# Side-chain swaps in an antibody Fv against a muconolactone isomerase domain protein

The target, a muconolactone isomerase domain-containing protein from Pseudomonadota: MAHTTSMPATPTTKILAIGTFPPGTDMQLVQSILPTEVRETAQLYLGGAIDQWYSLQDQPGVVFILNMTDVSQAHEMLEELPLGKAHLMTFSLLPIGPLKPLSKLF

The starting antibody Fv: VH: EVQLVESGGGLVQPGGSLRLSCAASGYTFSDYIMHWVRQAPGKGLEWVGYNYAEYDYTNYNEKFKGRFTISSDKSKNTAYLQMNSLRAEDTAVYYCSRLIPRLGLDYWGQGTLVTVSS VL: DIQMTQSPSSLSASVGDRVTITCRASQAIRSYLAWYQQKPGKAPKLLIYSASTLQTGVPSRFSGSGSGTDFTLTISSLQPEDFATYYCQEDYTIFATFGQGTKVEIK

Backbone model:
Amino acid sequence: MAHTTSMPATPTTKILAIGTFPPGTDMQLVQSILPTEVRETAQLYLGGAIDQWYSLQDQPGVVFILNMTDVSQAHEMLEELPLGKAHLMTFSLLPIGPLKPLSKLF
Amino acid sequence: EVQLVESGGGLVQPGGSLRLSCAASGYTFSDYIMHWVRQAPGKGLEWVGYNYAEYDYTNYNEKFKGRFTISSDKSKNTAYLQMNSLRAEDTAVYYCSRLIPRLGLDYWGQGTLVTVSS
Amino acid sequence: DIQMTQSPSSLSASVGDRVTITCRASQAIRSYLAWYQQKPGKAPKLLIYSASTLQTGVPSRFSGSGSGTDFTLTISSLQPEDFATYYCQEDYTIFATFGQGTKVEIK
């Protein structure tokens, strides 16, 4: 493959967000907040901001597929959730879209 | 127009007690974590602990556990730092400061001086 | 517990100098680092958050960089009002750990 060959761009259509807890996180405070966190997350789902949501299986944490394309706005939204406001959960956000190789079919 | 005003500092003898207050205004007090930070004369900033009023939750720098108690009164928009069994090394200016998650400690009070001396 | 180590502890500089202060975290904190300025007798003032974002009202001669464990505060052209003590603070955990401070003095 030539050095100058680039993959055709595809649009950002979703954001993958991964929420985890830093080592030493105050898990008693997390437990106190969880009922409110779950309610507010459900409201984001019902409002259409969250497309899919999952628990991490090997550690405490969540995965969201968001119906958003602006990483900064998505990060602000997630930081306004109770665990973000409490400075407990941290989020890694990745913009995602259609597989870039698929654009070569057309 | 966020304002934080500490009060309650003064001179106290070793072994004594003192309660500091941090009166907050200009924002929804219970929605944000309030930190206590102190600074001994000529020294750096040292984190003491925090209160999260919405969840009635506190935690402390391990150094101060057992001697200091942090609390709040949501009806008065006020955080408190109760200091017991005071020692000379507790002499410091005590600040309260509001945390905005990932945006740092954006507002600080003016500080209140606690002097522990015979 | 995360420990924050600043370097240098103090420095002397002249107006117009470029000043660089470093901060090292004992474990990775991503970009969750804040910088504060403190003048004698005053409360600390937030300068930079998220390692590189200037707080509203902070002059553009201040800049921050870094991620992970190594962070830098730069003053591109030191002004008379910039003689102060500077602190870094990890904003990754709720425990708000500060560096020991760097005093910037007039040469």

Residues are numbered sequentially along each chain, not by an antibody numbering scheme. Antibody residues are labelled heavy or light. All structures, and all verdicts on whether a swap helped binding, were computed rather than measured.

The site spanned two neighbouring parts of the target. One ran from a loop bearing Pro22 and Asp26 into a helix bearing Gln28, Leu29 and Ile33. The other ran from helical Glu79, Lys85 and Ala86, through a loop at His87, into a strand from Thr90 to Ser92. In the starting design, the first lead, CDR-H2 met mainly the Asp26 region, CDR-H3 lay near His87, and the light chain covered the strand and Pro22.

## Heavy I33V

Grafting heavy I33V onto the starting design left its predicted grip about unchanged. Heavy Ile33, in CDR-H1, had packed against target Ala86. Valine, one carbon shorter, made no steady contact, which suggested that this small hydrophobic touch contributed little. Isoleucine was kept.

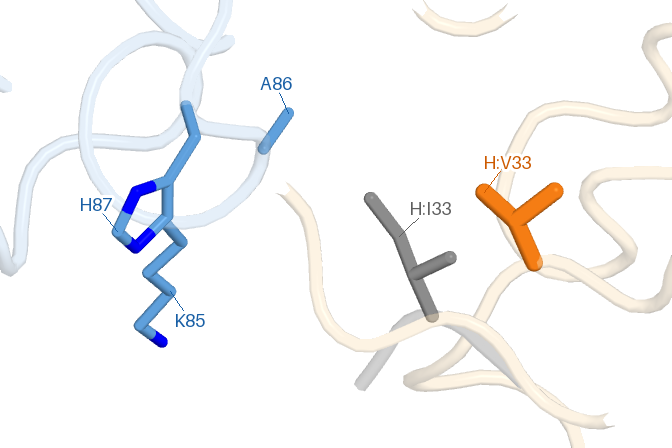
Heavy I33V near target Lys85, Ala86 and His87, with the old side chain gray, the new one orange and target residues blue, as in all the close-ups. In every panel, a dashed line is a polar contact in that particular model; the text counts only contacts that most of the models share.

## Heavy N59V

For heavy N59V, the predicted effect on binding was unfavorable. Heavy Asn59, in CDR-H2, had hydrogen-bonded to target Asp26, as had heavy Tyr50 and Tyr57. The variant could not be placed reliably, so its contacts were unknown. A valine side chain cannot donate a hydrogen bond, however, and the carboxylate probably lost a partner. The swap was dropped.

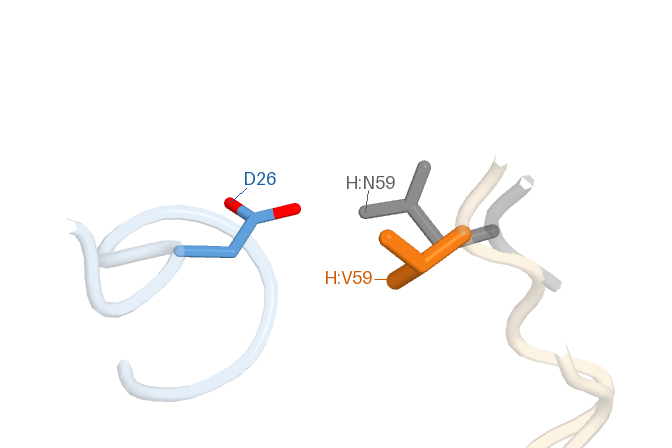
Heavy N59V beside target Asp26.

## Light Y32L

Light Y32L appeared inconsequential for predicted binding. Light Tyr32, in CDR-L1, had rested against target Thr90, which leucine only grazed. The ring thus seemed dispensable, at least with a hydrophobic replacement, but nothing was gained and tyrosine stayed.

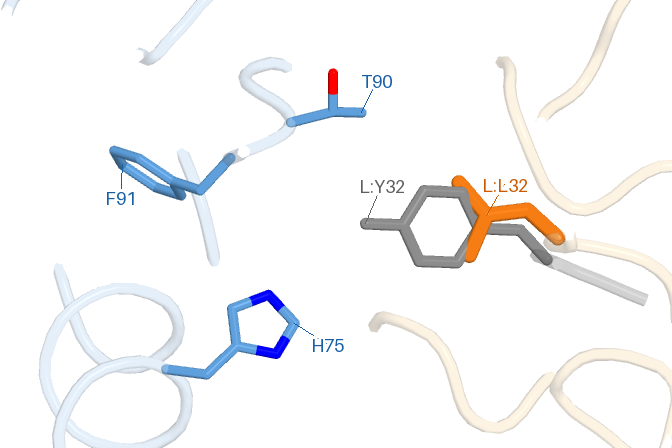
Light Y32L with target His75, Thr90 and Phe91.

## Heavy Y52W

The predicted affinity of the heavy Y52W variant came out behind that of the current lead. Heavy Tyr52, in CDR-H2, had packed on target Ala86. With tryptophan there, no dependable model of the complex emerged. The larger indole may have fitted poorly in a space that suited a single ring, and it was not adopted.

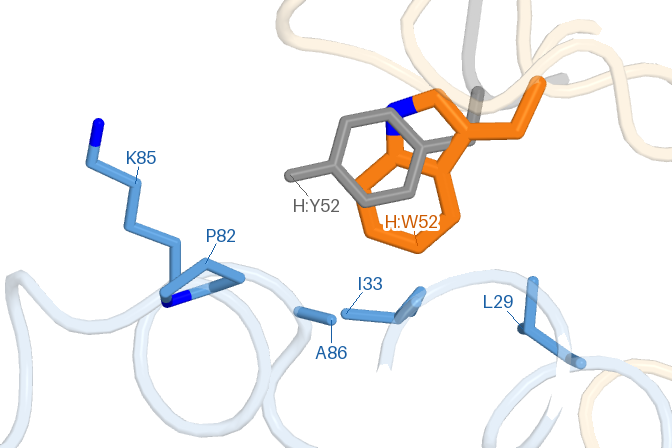
Heavy Y52W among target Leu29, Ile33, Pro82, Lys85 and Ala86.

## Heavy D31W/R102N

Grafting heavy D31W/R102N onto the current lead greatly loosened its predicted grip. Heavy Asp31, in CDR-H1, had only brushed target Lys85, whereas heavy Arg102, in CDR-H3, had formed a salt bridge with target Glu79 and packed on His87. The variant's position on the target was uncertain. Losing the salt bridge was a plausible cause, but the bulky new tryptophan could also have been responsible. Both swaps were discarded.

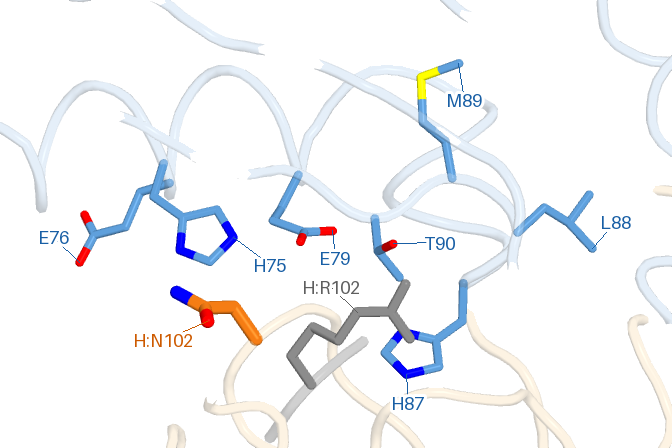
Heavy R102N with target His75, Glu76, Glu79 and the stretch from His87 to Thr90.

## Heavy I33W

Heavy I33W was predicted to be strongly unfavorable for binding. Isoleucine had sat against target Ala86, and the tryptophan variant found no convincing binding arrangement. Since valine had been tolerated, the likely problem was excess bulk: a position can contribute little and still have no room to spare. Isoleucine again remained.

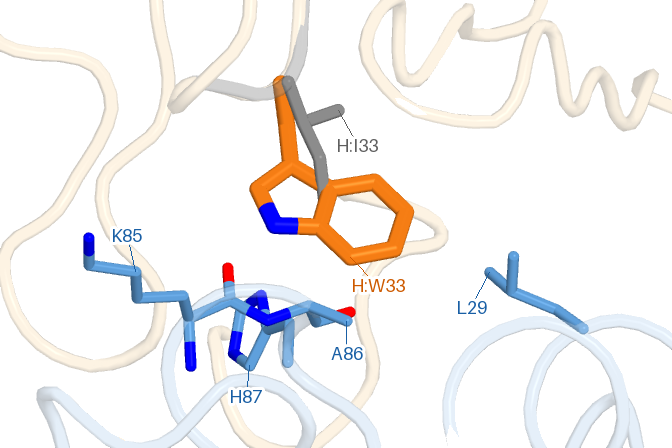
Heavy I33W, laid onto the earlier design's pose, near target Leu29, Lys85, Ala86 and His87.

## Heavy R102K

Heavy R102K appeared beneficial to predicted binding. Lysine preserved arginine's salt bridge to target Glu79 and its packing on His87. It also packed on target Thr90 and hydrogen-bonded to the backbone of Met89, while its own backbone bonded to His87. Nearby, the backbone of light Thr93 gained a hydrogen bond to target His87.

Lysine carries the same charge as arginine on a smaller head group, which may have let CDR-H3 settle more closely against the target loop. This variant became the current lead.

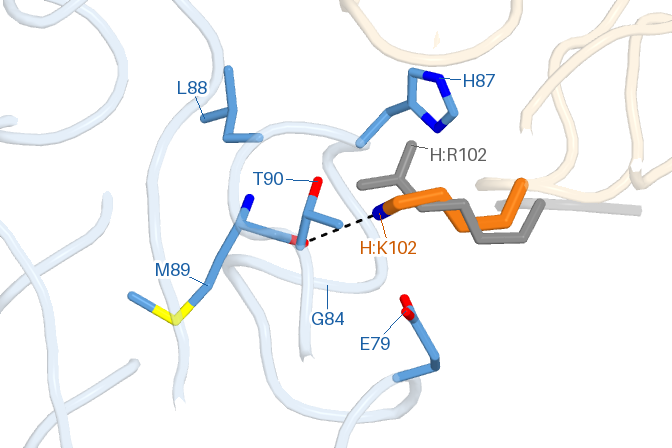
Heavy R102K with target Glu79, Gly84 and the stretch from His87 to Thr90.

## Heavy Y57H

The computed affinity of the heavy Y57H variant came out ahead of the current lead's. Like the tyrosine before it, this CDR-H2 histidine hydrogen-bonded to target Asp26 and packed on Asp26, Gln28 and Leu29. Elsewhere, heavy Pro101 lost a contact with target Gly84. Imidazole offers both a flat ring and a hydrogen-bond donor, which suits this partly acidic surface, but the contacts did not explain its advantage. The swap was carried forward.

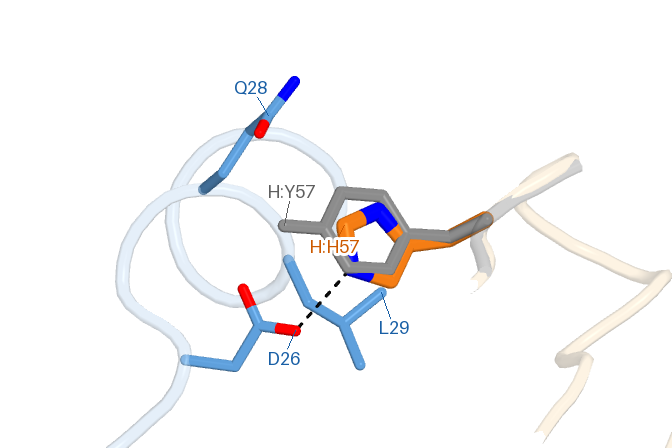
Heavy Y57H against target Asp26, Gln28 and Leu29.

## Light A96P

Grafting light A96P onto the current lead improved its predicted grip. Neither alanine nor proline at this CDR-L3 position touched the target steadily, but two neighbours gained contacts: light Ile94 with target Leu88, and light Phe95 with target Asp26. Proline restricts backbone rotation, so it may have held the loop in a shape that presented these residues better. It joined the lead.

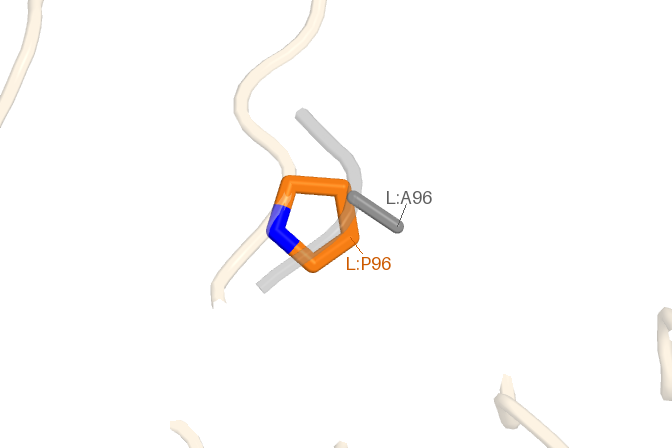
Light A96P, with no target residue close enough to be drawn.

## Light R30N

For light R30N, the predicted effect was strongly unfavorable. Light Arg30, in CDR-L1, had hydrogen-bonded to target Ser92 and the backbone of Phe91. Asparagine merely skimmed target Thr90. Heavy Tyr55 also lost its packing on target Leu29, and light Ile94 its packing on His87. Although asparagine can donate hydrogen bonds, it was probably too short to deliver them to the strand. Arginine was retained.

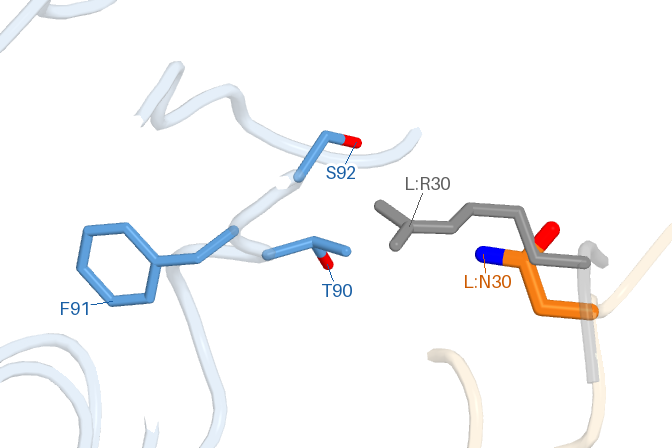
Light R30N beside target Thr90, Phe91 and Ser92.

## Heavy M34L/L103K

Heavy M34L/L103K appeared beneficial to computed binding. Neither position, in CDR-H1 and CDR-H3 respectively, made steady target contact before or after, and light Ile94 lost a contact with target His87. The contacts therefore did not account for the gain. An indirect effect on loop support or charge was possible, but neither swap could be credited alone. Both were carried forward.

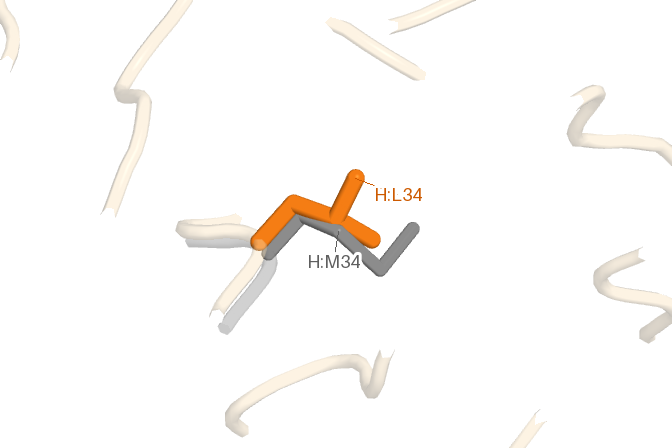
Heavy M34L, with no target residue near enough to be shown.

## Heavy Y52E

The predicted affinity of the heavy Y52E variant fell behind the current lead's. By now heavy Tyr52 packed on both target Leu29 and Ala86, and glutamate kept only the Leu29 contact. Heavy Tyr55 also shifted from target Leu29 to Ser32. A carboxylate was probably a poor match for these nonpolar neighbours. Taken with the tryptophan result, this suggested a preference for a medium-sized, uncharged ring, and tyrosine stayed.

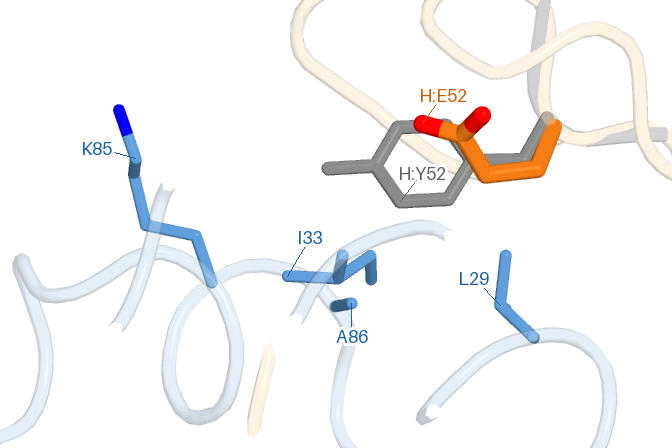
Heavy Y52E among target Leu29, Ile33, Lys85 and Ala86.

## Light Y92N

Grafting light Y92N onto the current lead sharply weakened its predicted grip. Light Tyr92, in CDR-L3, had packed on target Pro22 and Thr90, whereas asparagine hardly reached Pro22. The changes spread: heavy Leu99 lost its packing on target His87, heavy Lys102 lost its bond to the Met89 backbone, and heavy Tyr55 moved from Leu29 to Ser32. A new hydrogen bond from light Arg30 to target Thr90 did not compensate.

Aromatic rings pack well against proline, and this one may have helped seat the whole Fv. The lead kept it.

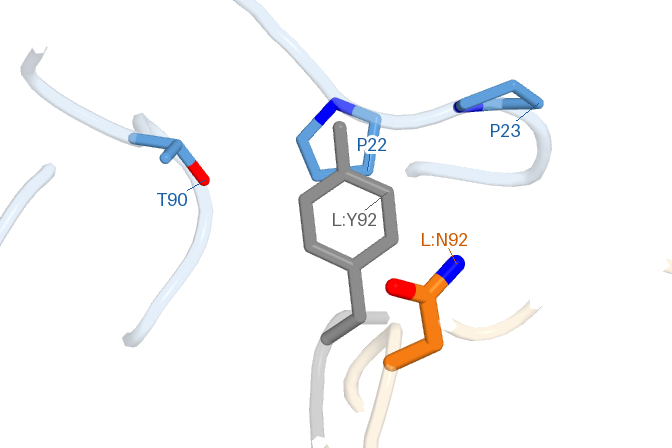
Light Y92N with target Pro22, Pro23 and Thr90.

## Light R30L/F95L

Light R30L/F95L was predicted to be unfavorable for binding. Light Arg30 had packed on target Thr90 and bonded to Ser92 and the Phe91 backbone; leucine made only a glancing contact with Thr90. In CDR-L3, light Phe95 had packed on target Asp26, and its replacement just brushed Gly24. Losing the strand hydrogen bonds was consistent with the R30N result, although the cost could not be divided between the two swaps. Neither was kept.

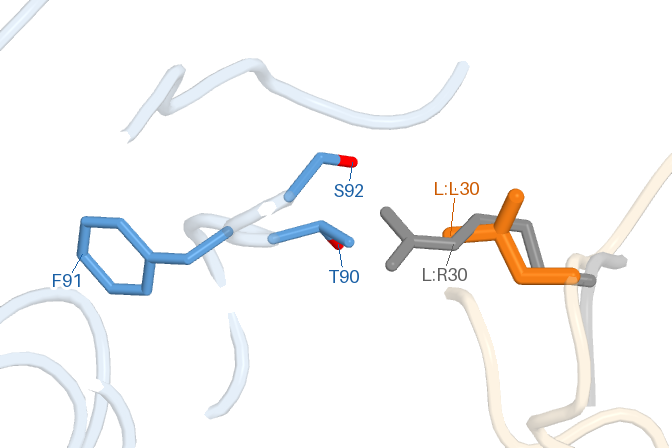
Light R30L beside target Thr90, Phe91 and Ser92.

## Heavy Y55D

Heavy Y55D appeared highly detrimental to predicted binding. Heavy Tyr55, in CDR-H2, had covered target Leu29 and Ile33 on the helix. Aspartate gave this up for a hydrogen bond to target Ser32. Heavy Tyr52 moved from target Ala86 to Ile33, heavy Asp31 gained a salt bridge to Lys85, and heavy Pro101 gained packing on Gly84. These new contacts apparently could not repay the loss of a ring on a hydrophobic patch, and the swap was rejected.

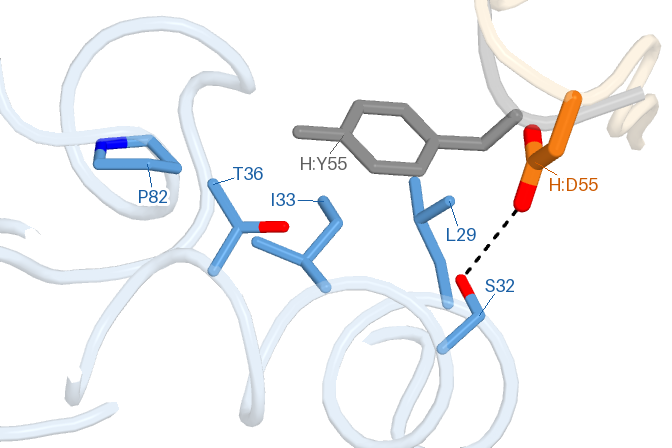
Heavy Y55D with target Leu29, Ser32, Ile33, Thr36 and Pro82.

## Heavy K102D

The predicted affinity of the heavy K102D variant came out far behind the current lead's. Lysine had paired with target Glu79 and engaged His87 and the Met89 backbone. Aspartate lost these interactions and put a negative charge near Glu79. Heavy Pro101 and light Thr93 also lost contacts with target His87. Charge repulsion and a disrupted network were the likely causes, in keeping with the better results for arginine and lysine here. The lead was unchanged.

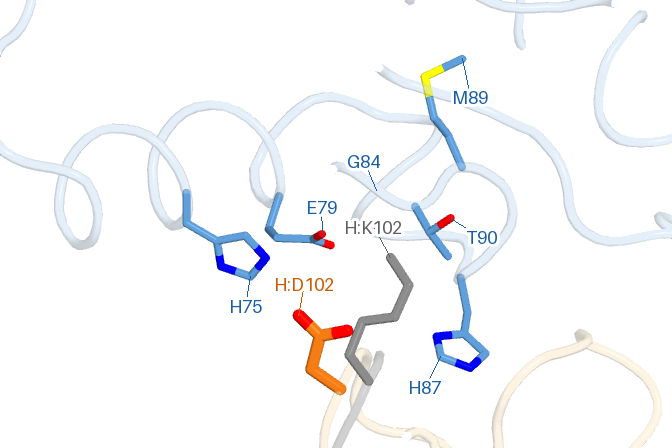
Heavy K102D with target His75, Glu79, Gly84, His87, Met89 and Thr90.

## The final design and what the target favors

The best design overall combined heavy M34L/Y57H/R102K/L103K with light A96P. Its predicted binding was far better than that of the starting Fv, and its interface was modelled with confidence.

The final sequence: VH: EVQLVESGGGLVQPGGSLRLSCAASGYTFSDYILHWVRQAPGKGLEWVGYNYAEYDHTNYNEKFKGRFTISSDKSKNTAYLQMNSLRAEDTAVYYCSRLIPKKGLDYWGQGTLVTVSS VL: DIQMTQSPSSLSASVGDRVTITCRASQAIRSYLAWYQQKPGKAPKLLIYSASTLQTGVPSRFSGSGSGTDFTLTISSLQPEDFATYYCQEDYTIFPTFGQGTKVEIK

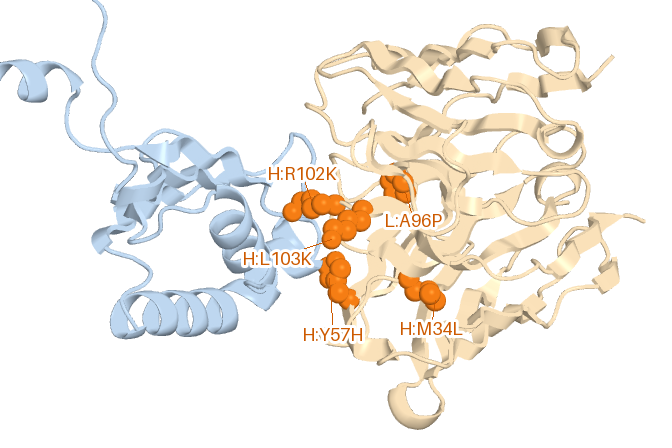
The final complex, with the target pale blue, the binder pale orange and side chains that differ from the start as orange spheres.

The predictions favored a positive charge at heavy 102, preferably lysine, facing target Glu79 and the His87 loop. They favored the long reach of arginine at light 30 for the target strand, and hydrogen-bond donors around target Asp26, notably histidine at heavy 57 and asparagine at heavy 59. Tyrosine was preferred at heavy 52 and 55, over target Leu29, Ile33 and Ala86, and at light 92, against target Pro22 and Thr90. Away from direct contact, proline at light 96 and the heavy Leu34/Lys103 pair were also favored.

Heavy 33 and light 32 tolerated smaller hydrophobic residues. The changes to avoid, by these predictions, were tryptophan at heavy 33 or 52, acidic side chains at heavy 52, 55 or 102, loss of the donor at heavy 59, and short replacements at light 30 or 92.